The target is a coil containing protein from unclassified Caudoviricetes.

Target sequence: MATLFIHAVIETQTKLEALHGLVTAFKMPKELGAAIGEASTRCKQLEDSIRRDSRLEAQLNIDEFKSYAQEALIITVNLGEPTIGNLLDRIFNEMNNDI

Starting nanobody, numbered sequentially along the chain: EVQLQASGGGLVQAGGSLRLSCAASGRTFWINAMAWFRQAPGKEREFVTAINWDNGSTSYTDSVKGRFTISRDNAKNTVYLEMNSLKPEDTAVYYCATEQRIRAYLATGPEDYDYWGQGTQVTVSS

Predicted structure:
């Protein structure tokens, strides 16, 4: 259980870092890049929380991740960017699927 | 998996009030939204209201706006539906549902919700 979840968290974080770089390189609005970056940071801290077996910290990091993920998705809707929006939607929702 | 228990239904006269509760248990880490739907006999299940679990934003179907209020207690993993100025047209089985999916905006389709309670009957007599 925890091992499978950590793998999903690491994979999500890796994808978000890559997308953060692309969003920055394509000069998309800075607030989108910031939200993606913060969501990536929360994934990293979630991984650490799971490894420390701290349920309170893990929940706090999940809550923050969800907040930044929602912010990013709202920004893509407002921009009319369905390609980036669809990709983020898939990435943001990988951790809550299989575990 | 998430289990949902809806309660608080009953028989009430038109103009009256009821308060419904829906408690979530199980794997509640990923609750992103909770919603109420209702189904009257011979009709399709329809959206009533939803609340975002994290920021508290809400959505209401037009026919209940101003009369119904959704609220949440995150510590108890519970949502409430305060129903005022009830009409015979509000008679239905009320279902609560949860969604784990992170979205820009609250979903209103029953196909978008992952887990469902068994429902509670609300009957409004004239």
């Amino acid at each position: 259980m925890a091992t499978l979840f950590i793998h999903a968290v690491i994979e999500t974080q890796t994808k978000l870092e890559a997308l953060h770089g692309l969003v920055t390189a394509f000069k998309m609005p800075k607030e989108l890049g910031a939200a993606i970056g913060e969501a990536s940071t929360r994934c990293k801290q979630l991984e650490d929380s799971i490894r420390r077996d701290s349920r309170l910290e893990a929940q706090l990091n999940i809550d923050e991740f969800k907040s930044y993920a929602q912010e990013a998705l709202i920004i893509t809707v407002n921009l009319g960017e369905p390609t980036i929006g669809n990709l983020l939607d898939r990435i943001f929702n990988e951790m809550n699927n299989d575990i | 998996e998430v289990q949902l228990q809806a309660s608080g239904g009953g028989l009430v006269q038109a103009g009256g009030s009821l308060r419904l509760s829906c408690a979530a248990s199980g794997r509640t880490f990923w609750i992103n939204a909770m919603a109420w739907f209702r189904q009257a006999p011979g009709k399709e299940r329809e959206f009533v209201t939803a609340i975002n679990w994290d920021n508290g934003s809400t959505s209401y179907t037009d026919s209940v706006k101003g009369r119904f209020t959704i609220s949440r207690d995150n510590a108890k993993n519970t949502v409430y539906l305060e129903m005022n100025s009830l009409k015979p047209e509000d008679t239905a089985v009320y279902y609560c549902a949860t969604e784990q999916r992170i979205r820009a905006y609250l979903a209103t389709g029953p196909e978008d919700y992952d887990y469902w309670g068994q429902g509670t009957q609300v009957t409004v007599s004239s």

Every structure and binding outcome here is a computed prediction, not a measurement.

Does p.Phe29Leu + p.Arg101Asn + p.Tyr105Phe in the nanobody compromise binding? Yes, predicted binding is badly compromised. In the parent (the best design so far), Phe29 rests against target Gln59 and Ile62, Arg101 forms a salt bridge with target Asp89, and Tyr105 only grazes the surface. The variant cannot be placed reliably. Losing an aromatic ring or a charge pair could be responsible, but this round cannot separate them.

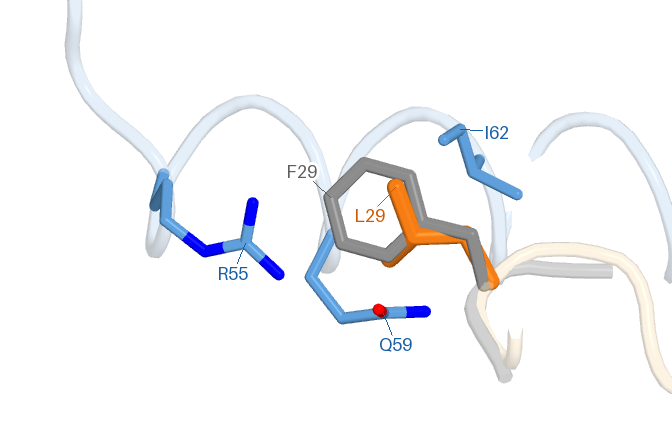
The p.Phe29Leu change near target Arg55, Gln59 and Ile62, with the old side chain gray, the new one orange and target residues blue. The close-ups each come from a single predicted structure, whose polar contacts are dashed; the text follows the consensus of the predictions, so the two can differ.

What does p.Arg101His + p.Ile102Trp + p.Ala104Ser do to the interaction? It loosens the modelled interaction greatly, leaving no dependable binding mode. The parent's Ile102 sits among target Phe65, Lys66, Ala69 and Gln70, and its Ala104 meets target Leu73 and Ile74. Tryptophan may be too bulky, serine too polar, or the mostly neutral histidine a poor partner for target Asp89.

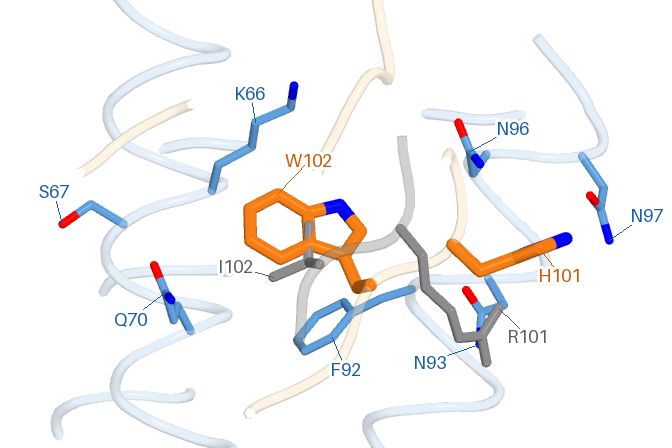
The changes p.Arg101His + p.Ile102Trp, with target residues including Lys66, Gln70, Phe92 and Asn93.

What is the predicted effect of p.Arg101Lys + p.Ala104Gly on binding? Negative, and strongly so, with no convincing complex. Lysine keeps the charge but lacks arginine's branched, hydrogen-bonding tip. Glycine removes the methyl group facing target Leu73 and Ile74 and makes CDR3 more flexible. Either change might explain the loss.

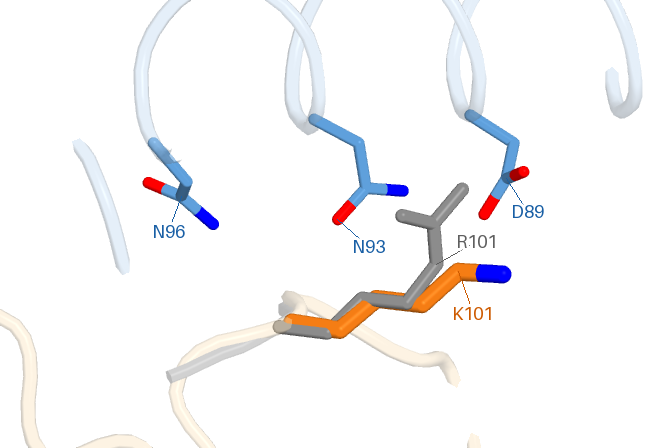
The p.Arg101Lys change beside target Asp89, Asn93 and Asn96.

Is p.Ile31Trp deleterious to binding? Yes, it is predicted to be. Both residues bond to target Lys66 through their backbone. Nearby, binder Trp30 loses target Phe5, while binder Arg27, Phe29 and Trp30 pick up target Ile99. The large ring may shift CDR1 into a less favorable position despite these new contacts.

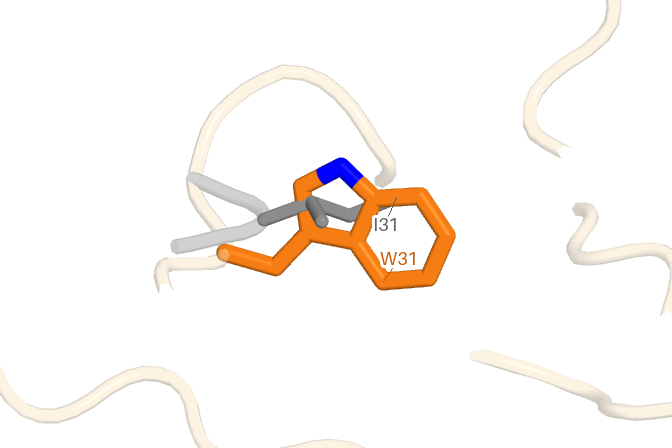
The p.Ile31Trp change, with no target residue near enough to draw.

Is the binder improved by p.Asn32Gly + p.Arg103Gln? It appears not; predicted binding worsens sharply. The parent's Asn32 only brushes target Lys66, as its Arg103 does target Gln70 and Leu73. Such light contacts do not explain why the variant has no reliable placement.

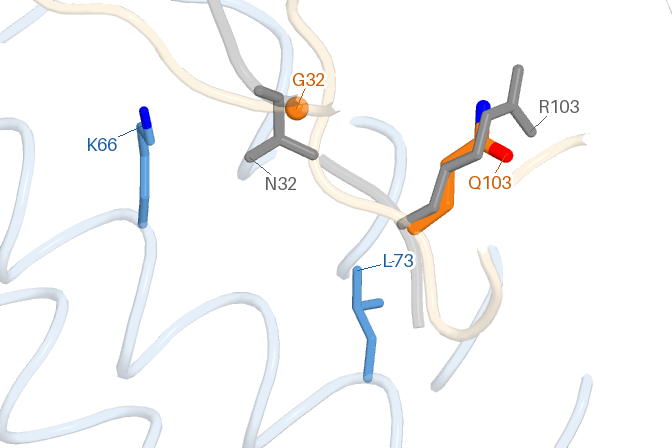
The changes p.Asn32Gly + p.Arg103Gln, laid onto the parent's pose near target Lys66 and Leu73.

If the budget covers only variants that improve binding, does p.Arg101Trp qualify? It doesn't; expected binding goes far down, and no trustworthy complex emerges. This round isolates binder Arg101, which pairs with target Asp89 and lies against target Asn93. A rigid, neutral ring cannot form that salt bridge and may also crowd this polar site.

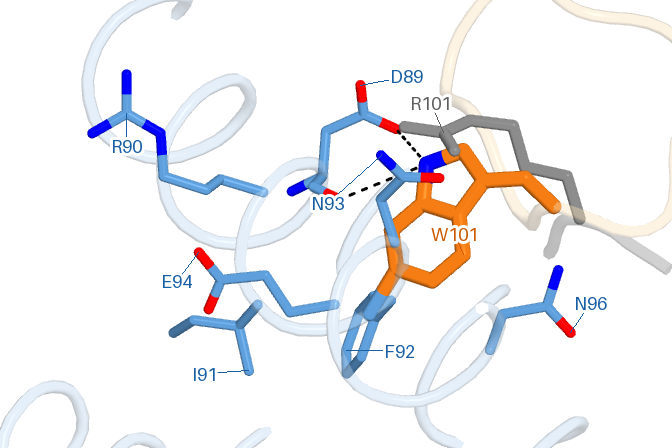
The p.Arg101Trp change among target residues including Asp89, Phe92, Asn93 and Asn96.

Does p.Arg27Tyr + p.Trp30Lys + p.Ala104Tyr compromise binding? Yes, computed binding is compromised. The parent's Trp30 covers a largely nonpolar patch that includes target Phe5, Ile62, Phe65 and Met95, whereas lysine hardly engages the target. Binder Tyr27 gains target Met1, and binder Tyr104 meets target Ile74 and Val77 but gives up the backbone bond to target Gln70. The salt bridge from binder Asp54 to target Lys66 also goes. Uncovering the patch is a plausible cause, though it is not tested alone.

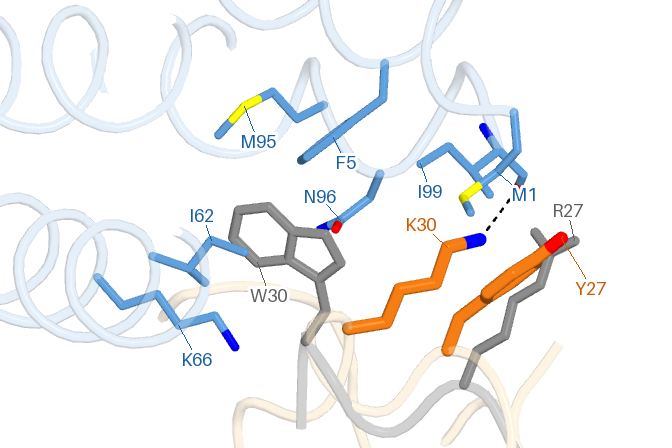
The changes p.Arg27Tyr + p.Trp30Lys, with target residues including Met1, Phe5, Ile62 and Met95.

What does p.Phe29Tyr + p.Ile102Leu + p.Arg103Tyr do to the interaction? It loosens the predicted interaction severely, and the binder's position becomes uncertain. Tyr29 adds a hydroxyl to a ring that lay against target Ile62, Leu102 moves the branch point of a side chain fitted against target Phe65 and Ala69, and Tyr103 removes a peripheral charge. Exact shape may matter, but no single change can be blamed.

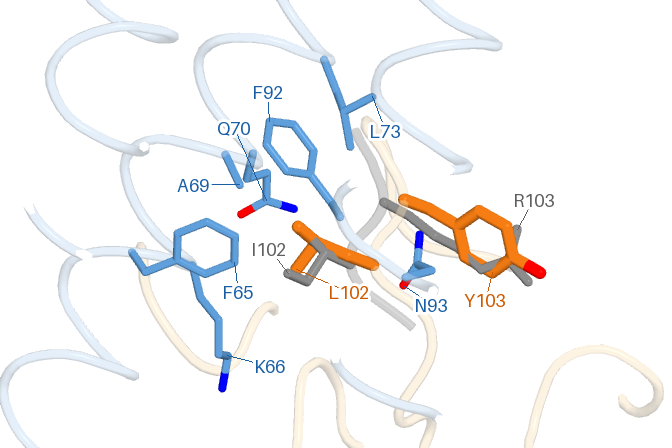
The changes p.Ile102Leu + p.Arg103Tyr, with target residues including Phe65, Ala69, Gln70 and Leu73.

What is the predicted effect of p.Asp54Val + p.Ser57Arg + p.Gly109Ser on binding? Positive, and this variant replaces the starting design as the parent. In CDR2, Asp54 pairs with target Lys66 but also sits near the like charge of target Asp63. Valine lies against both, so relief from repulsion may outweigh the lost salt bridge. Binder Arg57 skims target Ile74, and binder Ser109 makes no lasting contact. CDR1 adjusts too, with Phe29 and Asn32 gaining hydrogen bonds to target Lys66. The credit belongs to the changes as a set.

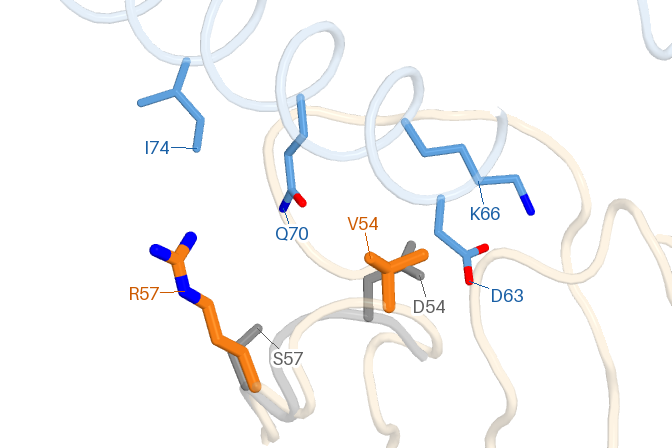
The changes p.Asp54Val + p.Ser57Arg near target Asp63, Lys66, Gln70 and Ile74.

Is p.Arg27Tyr + p.Glu99Asp deleterious to binding? No; it is predicted to be advantageous, and both changes are kept. In this parent, Arg27 bonds to the backbone of target Ile99, while its replacement has no stable partner. Binder position 99 has none before or after. Contacts from binder Asn32 to target Lys66 and from binder Ile102 to target Gln70 are lost too, so the contacts do not explain the gain.

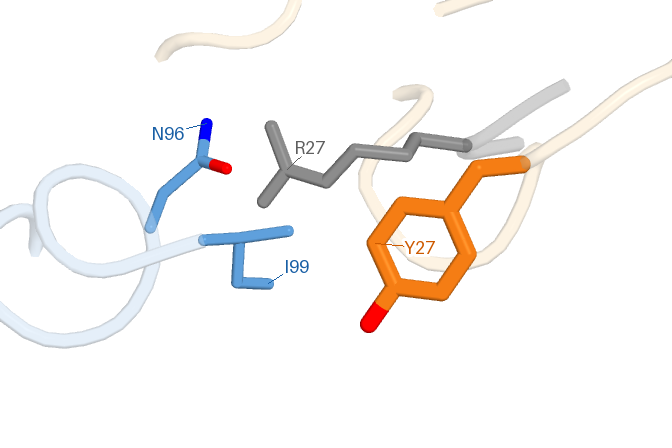
The p.Arg27Tyr change near target Asn96 and Ile99.

Is the binder improved by p.Phe29Ser? It appears not; predicted binding hardly changes, and the parent stays. The ring's contacts with target Phe5, Ala58, Gln59 and Ile62 give way to hydrogen bonds with Gln59, while the backbone bond to target Lys66 survives. These polar bonds, along with binder Trp30 regaining target Phe65, may offset the lost packing.

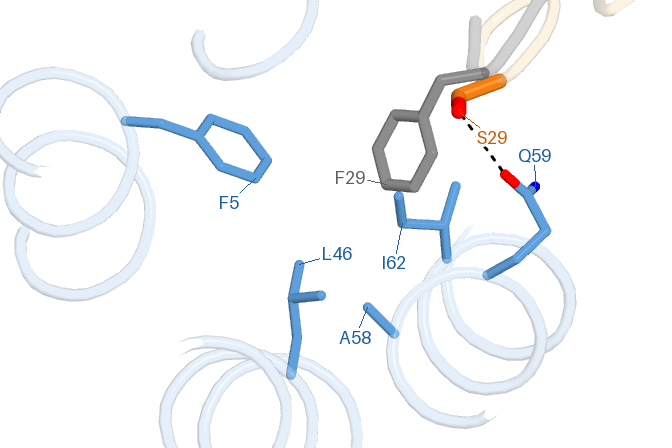
The p.Phe29Ser change beside target Phe5, Leu46, Ala58, Gln59 and Ile62.

With room only for variants that improve binding, does p.Ile31Thr qualify? It qualifies; computed binding goes up, and the change joins the parent. The backbone bond to target Lys66 is unchanged, so the contacts offer no explanation. A small polar side chain may suit a position with no target surface to cover, which would also fit tryptophan's poorer result here.

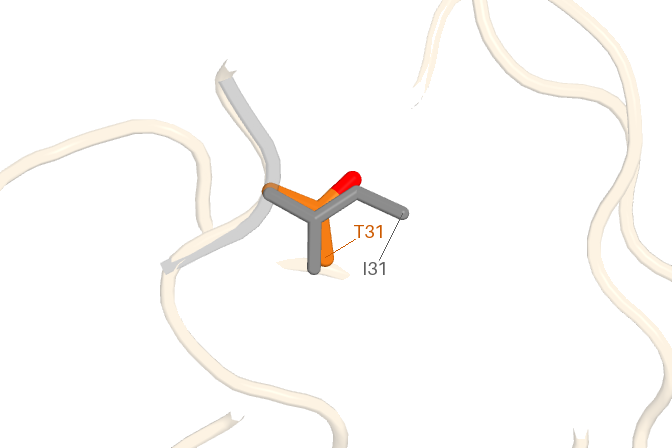
The p.Ile31Thr change, with no target residue close enough to show.

Does p.Ile102Asn compromise binding? Yes, modelled binding is heavily compromised, with no credible complex. The parent's Ile102 nestles among target Phe65, Lys66, Ala69 and Phe92. Asparagine is not much smaller, but its amide probably pays a high price for leaving water to enter such nonpolar surroundings.

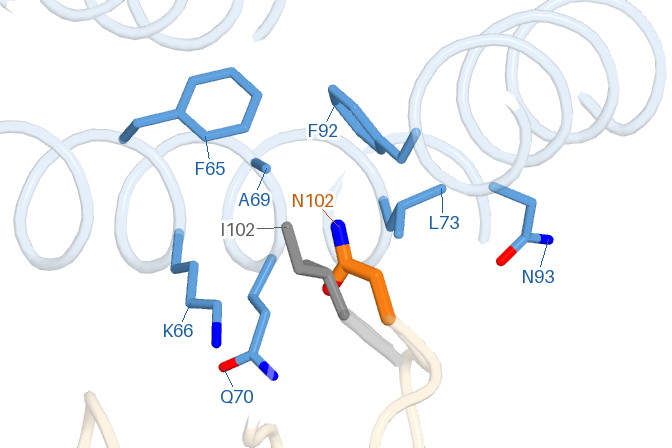
The p.Ile102Asn change among target residues including Phe65, Lys66, Ala69 and Phe92.

What does p.Arg57Val + p.Ile102Thr + p.Ala104Val do to the interaction? It is expected to loosen it greatly, and no settled arrangement is found. Binder Arg57 has no persistent contact in this parent, so suspicion falls on CDR3. Threonine puts a shorter, more polar group against target Phe65 and Phe92, while valine adds bulk beside target Leu73 and Ile74.

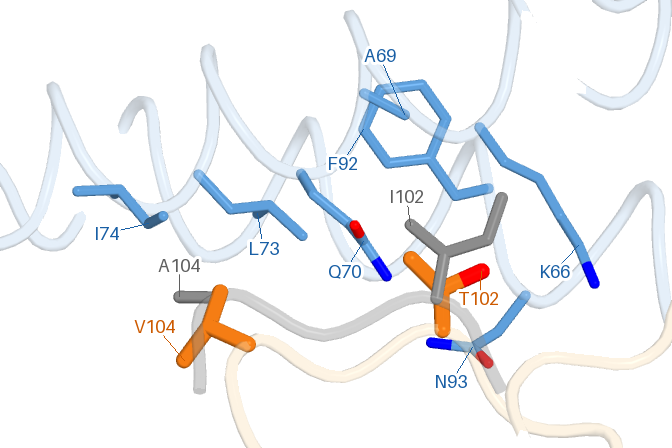
The changes p.Ile102Thr + p.Ala104Val, with target residues including Ala69, Leu73, Ile74 and Phe92.

What is the predicted effect of p.Arg101Glu + p.Ala104Val on binding? Negative, by a wide margin. Binder Val104 keeps alanine's contacts and adds target Val77, although neighboring Tyr105 loses target Ile74. Binder Glu101 still touches target Asn93, but the salt bridge to target Asp89 is gone. Charge reversal seems the likelier cause, though a cost from valine is not excluded.

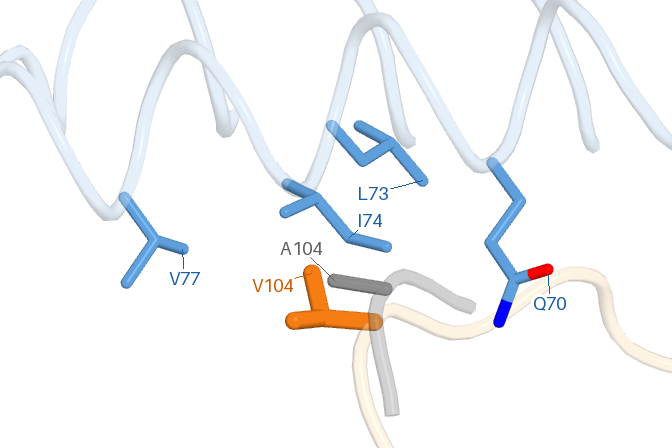
The p.Ala104Val change beside target Gln70, Leu73, Ile74 and Val77.

Is p.Arg57Met + p.Ile102Thr + p.Ala104Ile deleterious to binding? Yes, highly deleterious in the prediction, which gives no reliable complex. Threonine again replaces the isoleucine facing target Phe65 and Phe92, and a still larger side chain replaces the alanine whose backbone bonds to target Gln70. Poor filling at one site and crowding at the other are both plausible, with the change at binder position 57 less likely to matter.

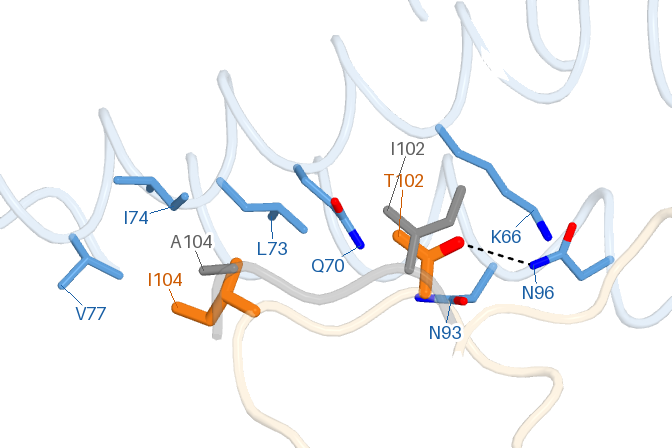
The changes p.Ile102Thr + p.Ala104Ile, with target residues including Lys66, Gln70, Leu73 and Ile74.

The best design overall carries p.Arg27Tyr + p.Ile31Thr + p.Asp54Val + p.Ser57Arg + p.Glu99Asp + p.Gly109Ser. It is predicted to bind far better than the starting nanobody, through a confidently modelled interface.

Final sequence: EVQLQASGGGLVQAGGSLRLSCAASGYTFWTNAMAWFRQAPGKEREFVTAINWVNGRTSYTDSVKGRFTISRDNAKNTVYLEMNSLKPEDTAVYYCATDQRIRAYLATSPEDYDYWGQGTQVTVSS

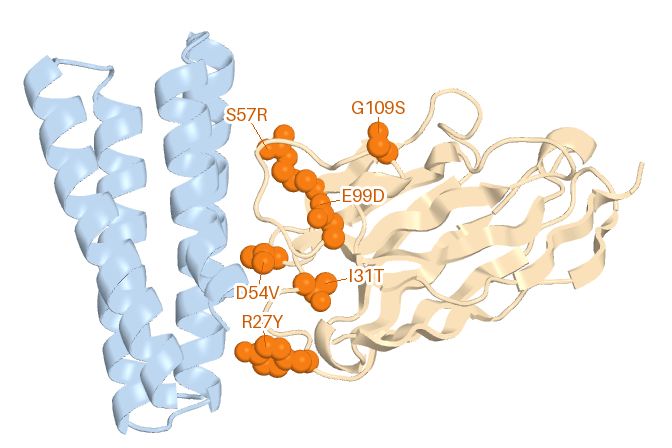
The whole final complex, with the target pale blue, the binder pale orange and side chains that differ from the start as orange spheres.

Against this helical surface, the predictions favor a CDR3 with arginine at 101 to pair with target Asp89 and isoleucine at 102 to fill the nonpolar site around target Phe65, Ala69 and Phe92. Every variant altering either fares much worse. Alanine is the safest choice at binder position 104, facing target Leu73 and Ile74, although it is never changed alone. The loop's backbone also bonds to target Gln70, Asn93 and Asn96.

In CDR1, the predictions favor keeping Trp30 over target Phe5, Ile62 and Met95, with a small polar threonine at 31. Position 29 accepts either phenylalanine's packing or serine's hydrogen bonds. In CDR2, the favored design has Asn52 and Asn55 bonding to target Gln70 and a neutral valine at 54 beside target Asp63, though the evidence for valine comes from a combined change. The predictions argue against bulk at binder position 31, a polar side chain at 102, and any replacement of the arginine at 101 among those tried.